Mutating a nanobody against a TusA family sulfurtransferase

The target was a sulfurtransferase TusA family protein from Bacillota.

Target sequence: MSKKIDCLGDFCPIPLLKAEQEYKKIKNGEKFTIITDLSCATSNIRSAFKDEKCIIEDEEEMPGIWKITIKKL

Starting nanobody, numbered sequentially along the chain: QVQLVESGGGLVQPRGSLRLSCAASGFTFIIARMSWYRQAPGKEREMVSTIKIFLPKINYSDSVKGRFTISRDNAKNTVYLHMNSLKPEDTAVYYCNAEYGDGSPWGQGTQVTVSS

Computed backbone of the complex, before any changes:
């Protein structure tokens, strides 16, 4: 099951807090996507999840808008 | 400016309780591993407890398991050490440490003294 979490206009650390809340809820094999205009969000998310068994994909949907998808393994 | 400010130390009787606080600033708290260490006079500094802030994983030294509890408050960038069933051998200066990528700063310490 995939969910999109709207973080447009959110500052650090809000996208990470929302990602943490959602990651705790999902099961192995499930994923969710963070939508953000915070330019450092991708590196912060990758750093925060570095010890977790997950796949992270990111895409700049348009200038200044990122989609970051986290899949729990 | 990176800062770690410990508080909550003091004099307490055996089997008493204290709560230590470590307020952090100047780095991204949520990606850090926060730790409490302690150092008694004439002894080497030893690990007491650690907590990975994001998706918490907690460790305790064998000497404090079951008596001490570490926690964090992301809204206040603060970690706590709840110390229960205190013993004279817990007497030490307690230090907060952060590991956050390229840094590993220490606080100045807070004295905990357990007397009879």
């Amino acid at each position: 099951m995939s969910k999109k979490i709207d973080c447009l206009g959110d500052f650090c650390p809000i996208p990470l807090l929302k990602a943490e809340q959602e990651y705790k809820k999902i099961k192995n094999g499930e994923k969710f996507t963070i939508i953000t205009d915070l330019s450092c969000a991708t590196s912060n998310i990758r750093s925060a999840f570095k010890d977790e068994k997950c796949i992270i994909e990111d895409e700049e949907e348009m200038p200044g808008i990122w989609k970051i998808t986290i899949k729990k393994l | 400016q990176v800062q770690l400010v410990e508080s909550g130390g003091g004099l307490v009787q055996p089997r008493g309780s204290l709560r230590l606080s470590c307020a952090a600033s100047g780095f991204t708290f949520i990606i850090a591993r926060m730790s409490w260490y302690r150092q008694a006079p004439g002894k080497e500094r030893e690990m007491v407890s650690t907590i990975k802030i994001f998706l918490p994983k907690i460790n305790y030294s064998d000497s404090v398991k079951g008596r001490f509890t570490i926690s964090r408050d992301n809204a206040k960038n603060t970690v706590y050490l709840h110390m229960n069933s205190l013993k004279p051998e817990d007497t030490a200066v307690y230090y907060c440490n952060a590991e956050y990528g390229d840094g590993s700063p220490w606080g100045q310490g807070t004295q905990v003294t357990v007397s009879s």

All structures and binding outcomes here were computed, not measured.

In round 1, the predicted binding call for I53V+P56Y was a loss against the starting design. The binder's Ile53 and Pro56, in CDR2, had only grazed target Glu20, yet the variant could not be placed reliably on the target. Such faint contacts did not explain the loss, though the loop's shape may have changed. The starting design remained the incumbent.

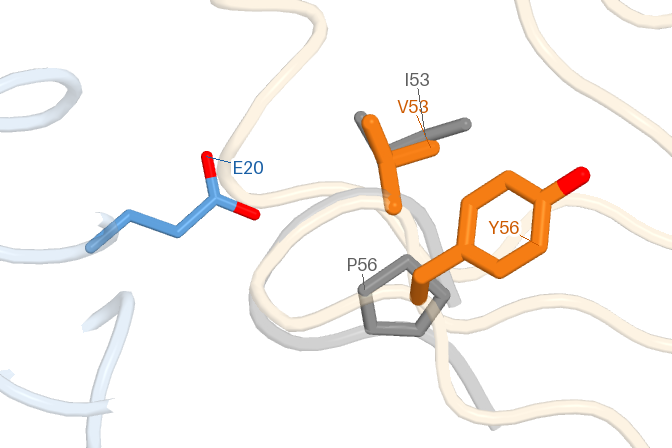
I53V+P56Y near target Glu20, with old side chains gray, new ones orange and target residues blue. Here and below, any dashes link polar atoms that lie close in one sampled model; the text follows the consensus of the predictions, so the two can differ.

In round 2, the T28V+I30L+K57R variant was predicted to be a stronger binder than the incumbent. In CDR1, Val28 met target Cys12, whereas Thr28 had lacked a steady partner, and Leu30 added target Pro13 to the Leu16 and Leu17 contacts of Ile30. In CDR2, Arg57 formed a salt bridge with target Glu52, which Lys57 had only brushed. Binder Ile31 also gained target Ser47. Broader hydrophobic contact and better charge pairing could each have helped. All three mutations were carried forward.

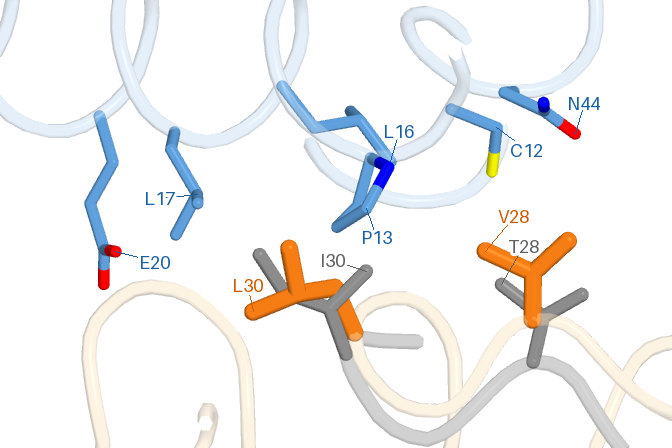
T28V+I30L beside target Cys12, Pro13, Leu16 and Leu17.

Adding R33Y+P56L in round 3 was expected to make binding far tighter. In CDR1, Arg33 had formed a salt bridge with target Asp51, whereas Tyr33 hydrogen-bonded to both Asp51 and the target's Lys50 backbone. Binder Leu56, like the proline, only skimmed target Glu20. Binder Lys52 traded packing against Asp51 for hydrogen bonds to the target backbone at Ala48 and Lys50, while binder Phe54 gained target Ala19 and binder Leu55 lost target Phe49. The new hydrogen bonds plausibly drove the gain, although neither mutation was tested alone. Both joined the incumbent.

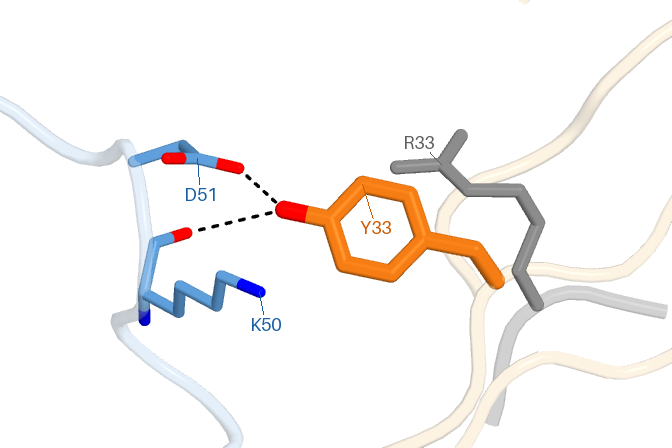
R33Y beside target Lys50 and Asp51.

Modeling of round 4 suggested that, upon K52L+R57Y, the binder lost much of its affinity. Both CDR2 residues had formed salt bridges with target Glu52, and Lys52 had also bonded to the target backbone. No dependable complex emerged, perhaps because neither replacement offered this acidic loop a positive charge. The incumbent stayed.

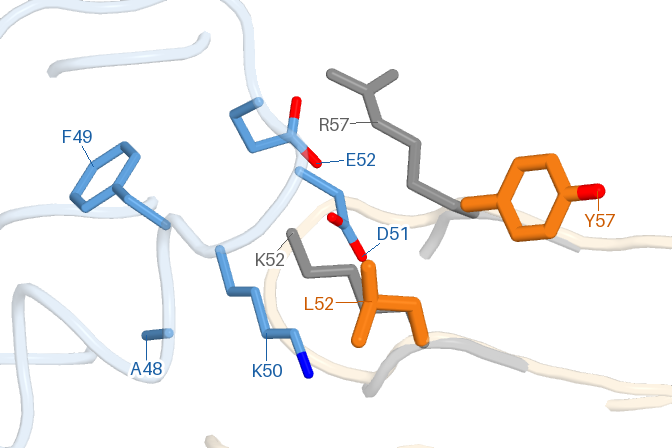
K52L+R57Y laid onto the earlier design's pose, with target Ala48 through Glu52.

In round 5, Y33E+F54Y+R57G was predicted to leave the binder far less able to bind, and was dropped. Its position on the target became uncertain. Binder Glu33 may have repelled target Asp51, and Gly57 could not bridge to target Glu52. In CDR2, Tyr54 added a hydroxyl to a ring that had sat in the largely nonpolar patch of target Leu16, Ala19, Glu20, Ala48 and Phe49.

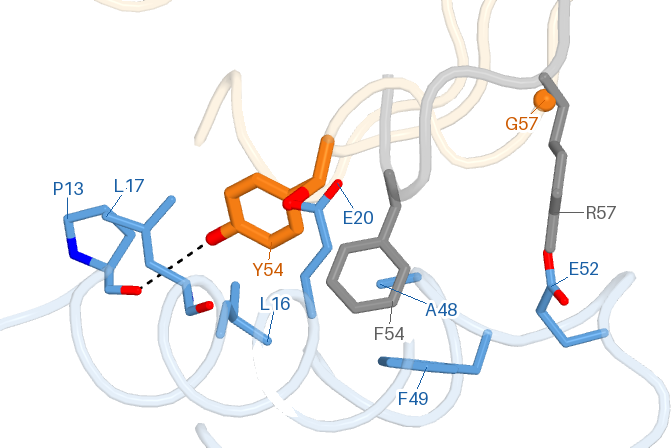
F54Y+R57G with target Leu16, Glu20, Ala48, Phe49 and Glu52.

Round 6 tried I31T+I53H+R57V, which was computed to bind far less tightly than the incumbent. In CDR1, Ile31 had rested against target Asn44, Ser47 and Ala48, and threonine is smaller and more polar. Binder Ile53 had hardly met the target, while Val57 gave up the charge facing target Glu52. Without a trustworthy model of the complex, these effects could not be separated. None of the mutations was kept.

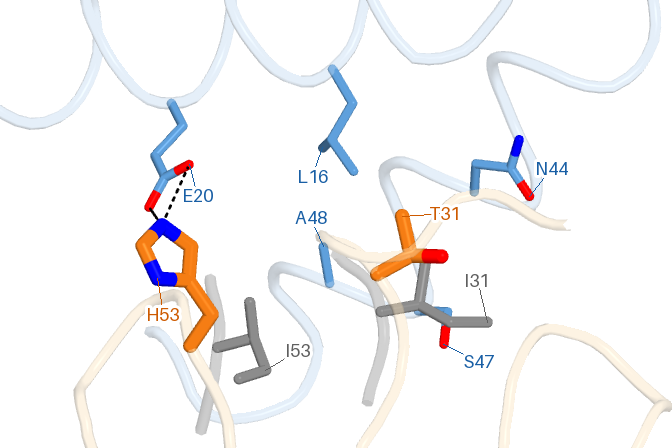
I31T+I53H with target Glu20, Asn44, Ser47 and Ala48.

In round 7, the computed call for L30W+L55W+R57V was a large loss. Binder Leu30 had covered target Pro13, Leu16 and Leu17. Leu55, in CDR2, had lain against target Glu20, Tyr23, Lys24 and Glu52, its backbone hydrogen-bonded to Glu20. Tryptophans may have been too bulky for these sites, and the binder again lost the Arg57 charge. The variant found no convincing placement and was discarded.

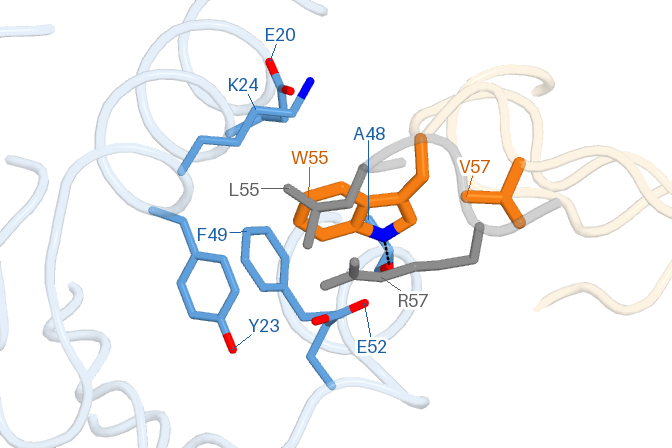
L55W+R57V with target Glu20, Tyr23, Lys24 and Glu52.

The L30F+F54I variant of round 8 was modeled as a far weaker binder than the incumbent. Binder Phe30 kept target Pro13 and Leu17 but lost Leu16, and the smaller Ile54 kept target Glu20, Ala48 and Phe49 but lost Leu16 and Ala19. Binder Val28 left target Cys12, and binder Tyr33 and Lys52 released the target's Lys50 backbone. A poorer fit around Leu16 may thus have spread across the interface. The incumbent stood.

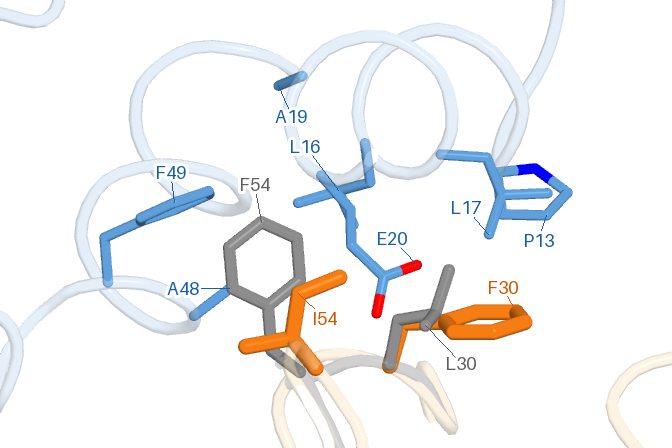
L30F+F54I with target Pro13, Leu16, Leu17, Ala19 and Phe49.

Adding F54L+L55K in round 9 was expected to make binding much weaker. The binder lost the aromatic ring that had spanned the target's Leu16 and Phe49 helices, and Lys55 put a positive charge where leucine had touched target Lys24. Either could explain why no reliable binding mode appeared. Neither was retained.

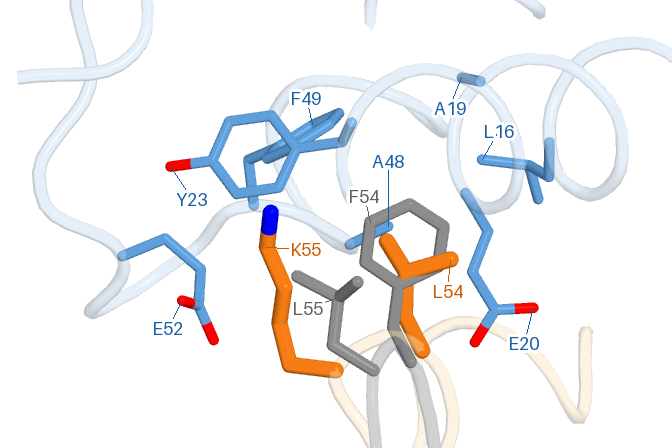
F54L+L55K laid onto the earlier design's pose, with target Leu16, Glu20, Tyr23 and Phe49.

In round 10, modeling suggested that F54W+L55H cost the binder a great deal of affinity. Tryptophan may have overfilled the space between target Leu16 and Phe49, and polar histidine may have been a poor substitute for leucine against target Tyr23. The complex was too uncertain to confirm either idea, and the incumbent remained.

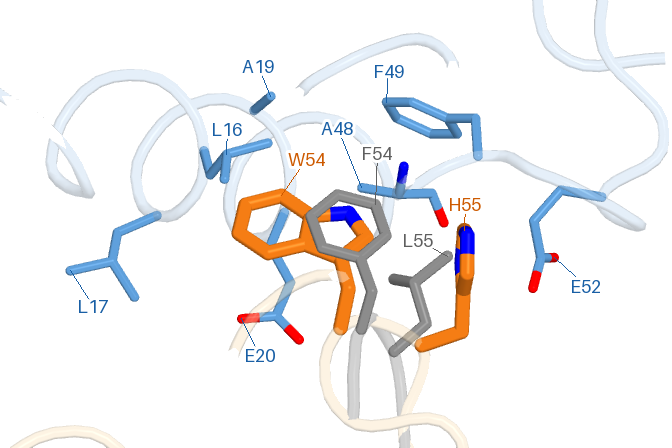
F54W+L55H laid onto the earlier design's pose, with target Leu16, Glu20, Phe49 and Glu52.

In round 11, L30G+Y33R was predicted to leave the binder less able to bind. Lacking leucine's side chain, binder Gly30 only brushed target Leu16 and Ala48, and Arg33 made no lasting contact in place of tyrosine's hydrogen bonds. Binder Lys52 also lost its bridge to target Glu52, and Phe54 its contact with target Ala19. Both packing and polar bonding apparently suffered, and the pair was dropped.

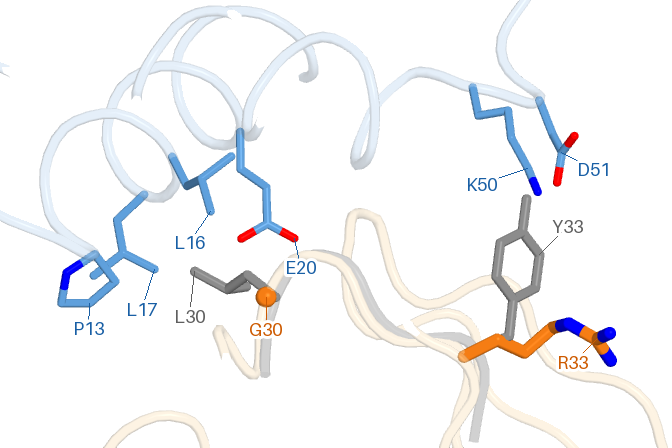
L30G+Y33R with target Pro13, Leu16, Leu17, Lys50 and Asp51.

Round 12 tried I31L+L55V, computed to bind far less tightly than the incumbent. Both mutations preserved hydrophobicity, yet the variant had no well-defined place on the target. Leu31 shifted the branch point of the side chain facing target Ala48, and Val55 shortened the one reaching target Tyr23 and Lys24, so shape probably mattered at one or both sites. The incumbent held.

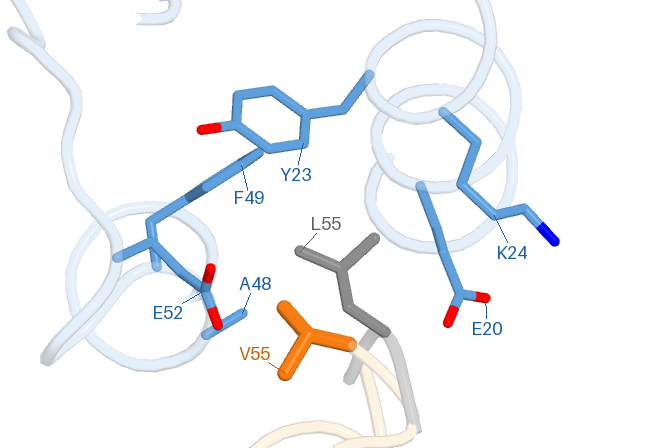
L55V laid onto the earlier design's pose, with target Glu20, Tyr23, Lys24 and Glu52.

In round 13, the predicted call for F54Y+L55W was a large loss. Both mutations enlarged CDR2 side chains that had fitted around target Glu20. Crowding was a reasonable inference, although the modeled complex was unreliable. The variant was set aside.

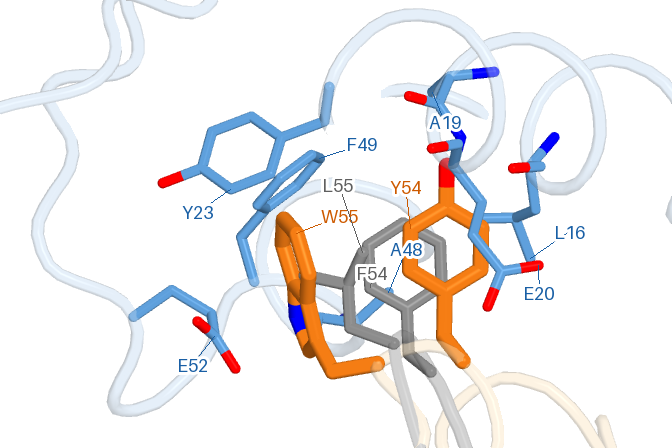
F54Y+L55W laid onto the earlier design's pose, with target Leu16, Glu20, Tyr23 and Phe49.

The F54L+R57Q variant of round 14 was predicted to be a much weaker binder than the incumbent. Leucine offered less surface to the patch around target Phe49, and glutamine, though able to hydrogen-bond, could not form a salt bridge with target Glu52. Either may have left the binder without a clear orientation, and neither was carried forward.

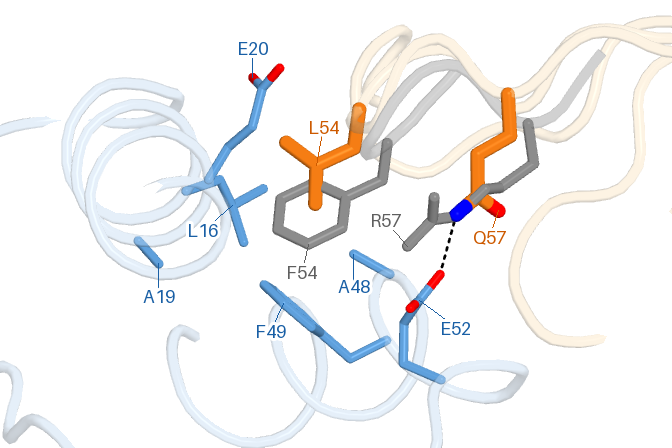
F54L+R57Q with target Leu16, Ala19, Phe49 and Glu52.

Adding Y33R+R57K in round 15 was expected to weaken binding greatly. These restored starting residues formed salt bridges, Arg33 with target Asp51 and Lys57 with target Glu52. However, tyrosine's hydrogen bonds were gone, binder Lys52 lost its bonds to target Glu52 and the Lys50 backbone, and binder Phe54 lost target Ala19. Charge pairing alone seemed unable to replace that network. The incumbent stayed.

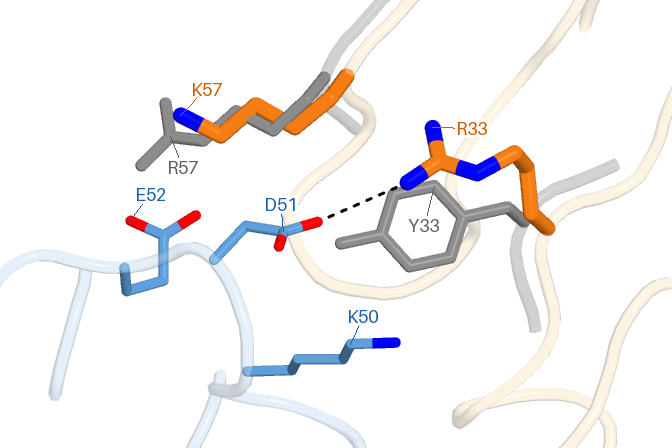
Y33R+R57K with target Lys50, Asp51 and Glu52.

Modeling of round 16 suggested that, upon Y33L+L55M, affinity fell sharply. Binder Leu33 had no hydroxyl and no steady partner. Met55 kept most of leucine's contacts, including the backbone hydrogen bond to target Glu20, but no longer packed against that residue. Binder Lys52 again lost its bonds to target Lys50 and Glu52, and Phe54 lost target Leu16. This fitted the idea that Tyr33 supported Lys52, without isolating it. Both mutations were dropped.

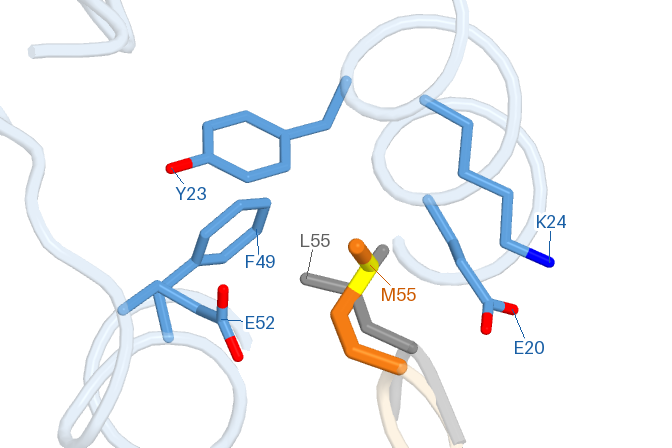
L55M with target Glu20, Tyr23, Lys24 and Glu52.

In round 17, I31F+L56M was predicted to leave the binder far less able to bind, and was not kept. No credible complex was obtained. Binder Leu56 had scarcely reached target Glu20, so crowding of Phe31 against target Asn44, Ser47 and Ala48 seemed the likelier cause, though methionine could have altered CDR2.

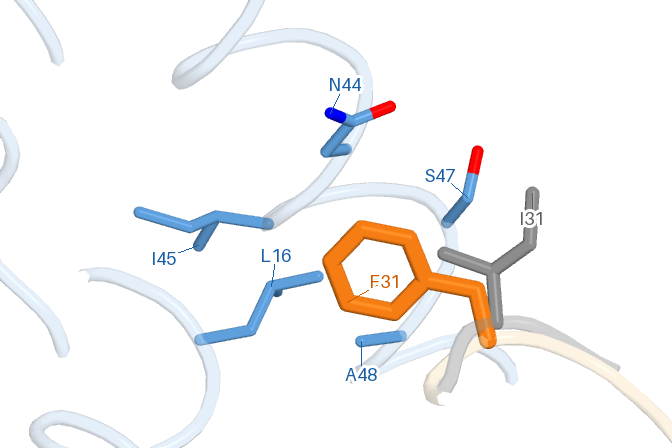
I31F laid onto the earlier design's pose, with target Asn44, Ser47 and Ala48.

The best design overall came from round 3 and carried T28V+I30L+R33Y+P56L+K57R. It was predicted to bind far better than the start, with a confidently modeled interface.

Final sequence: QVQLVESGGGLVQPRGSLRLSCAASGFVFLIAYMSWYRQAPGKEREMVSTIKIFLLRINYSDSVKGRFTISRDNAKNTVYLHMNSLKPEDTAVYYCNAEYGDGSPWGQGTQVTVSS

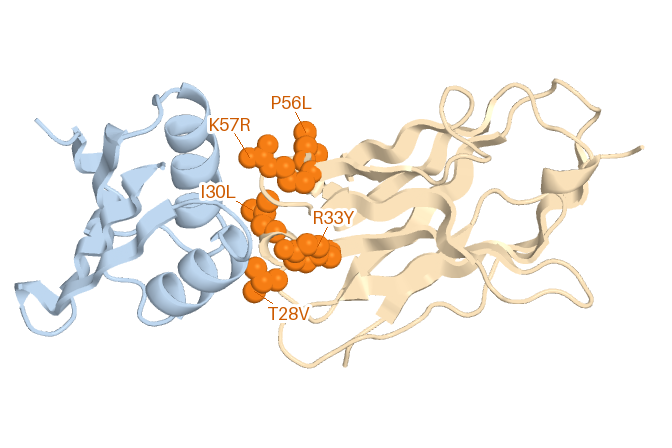
The whole final complex, with the target pale blue, the binder pale orange and side chains that differ from the start as orange spheres.

The predictions favored a binder with closely fitted hydrophobic side chains along the target's helices and the adjoining loop. Binder Val28 met target Cys12, Leu30 covered target Pro13, Leu16 and Leu17, and Ile31 lay against target Asn44, Ser47 and Ala48. In CDR2, the Phe54 ring spanned both helices, and Leu55 reached target Tyr23 and Lys24.

For the target's loop from Lys50 to Glu52, they favored hydrogen-bond donors and positive charge: binder Tyr33 toward target Asp51 and the backbone, Lys52 toward the backbone and target Glu52, and Arg57 toward that same glutamate. Framework Arg72 paired with target Glu20.

The predictions disfavored variants that resized, reshaped or added polarity to binder Leu30, Ile31, Phe54 or Leu55, replaced Tyr33, or removed the charge at positions 52 or 57. Because mutations always came in groups, these preferences for individual positions remained inferences.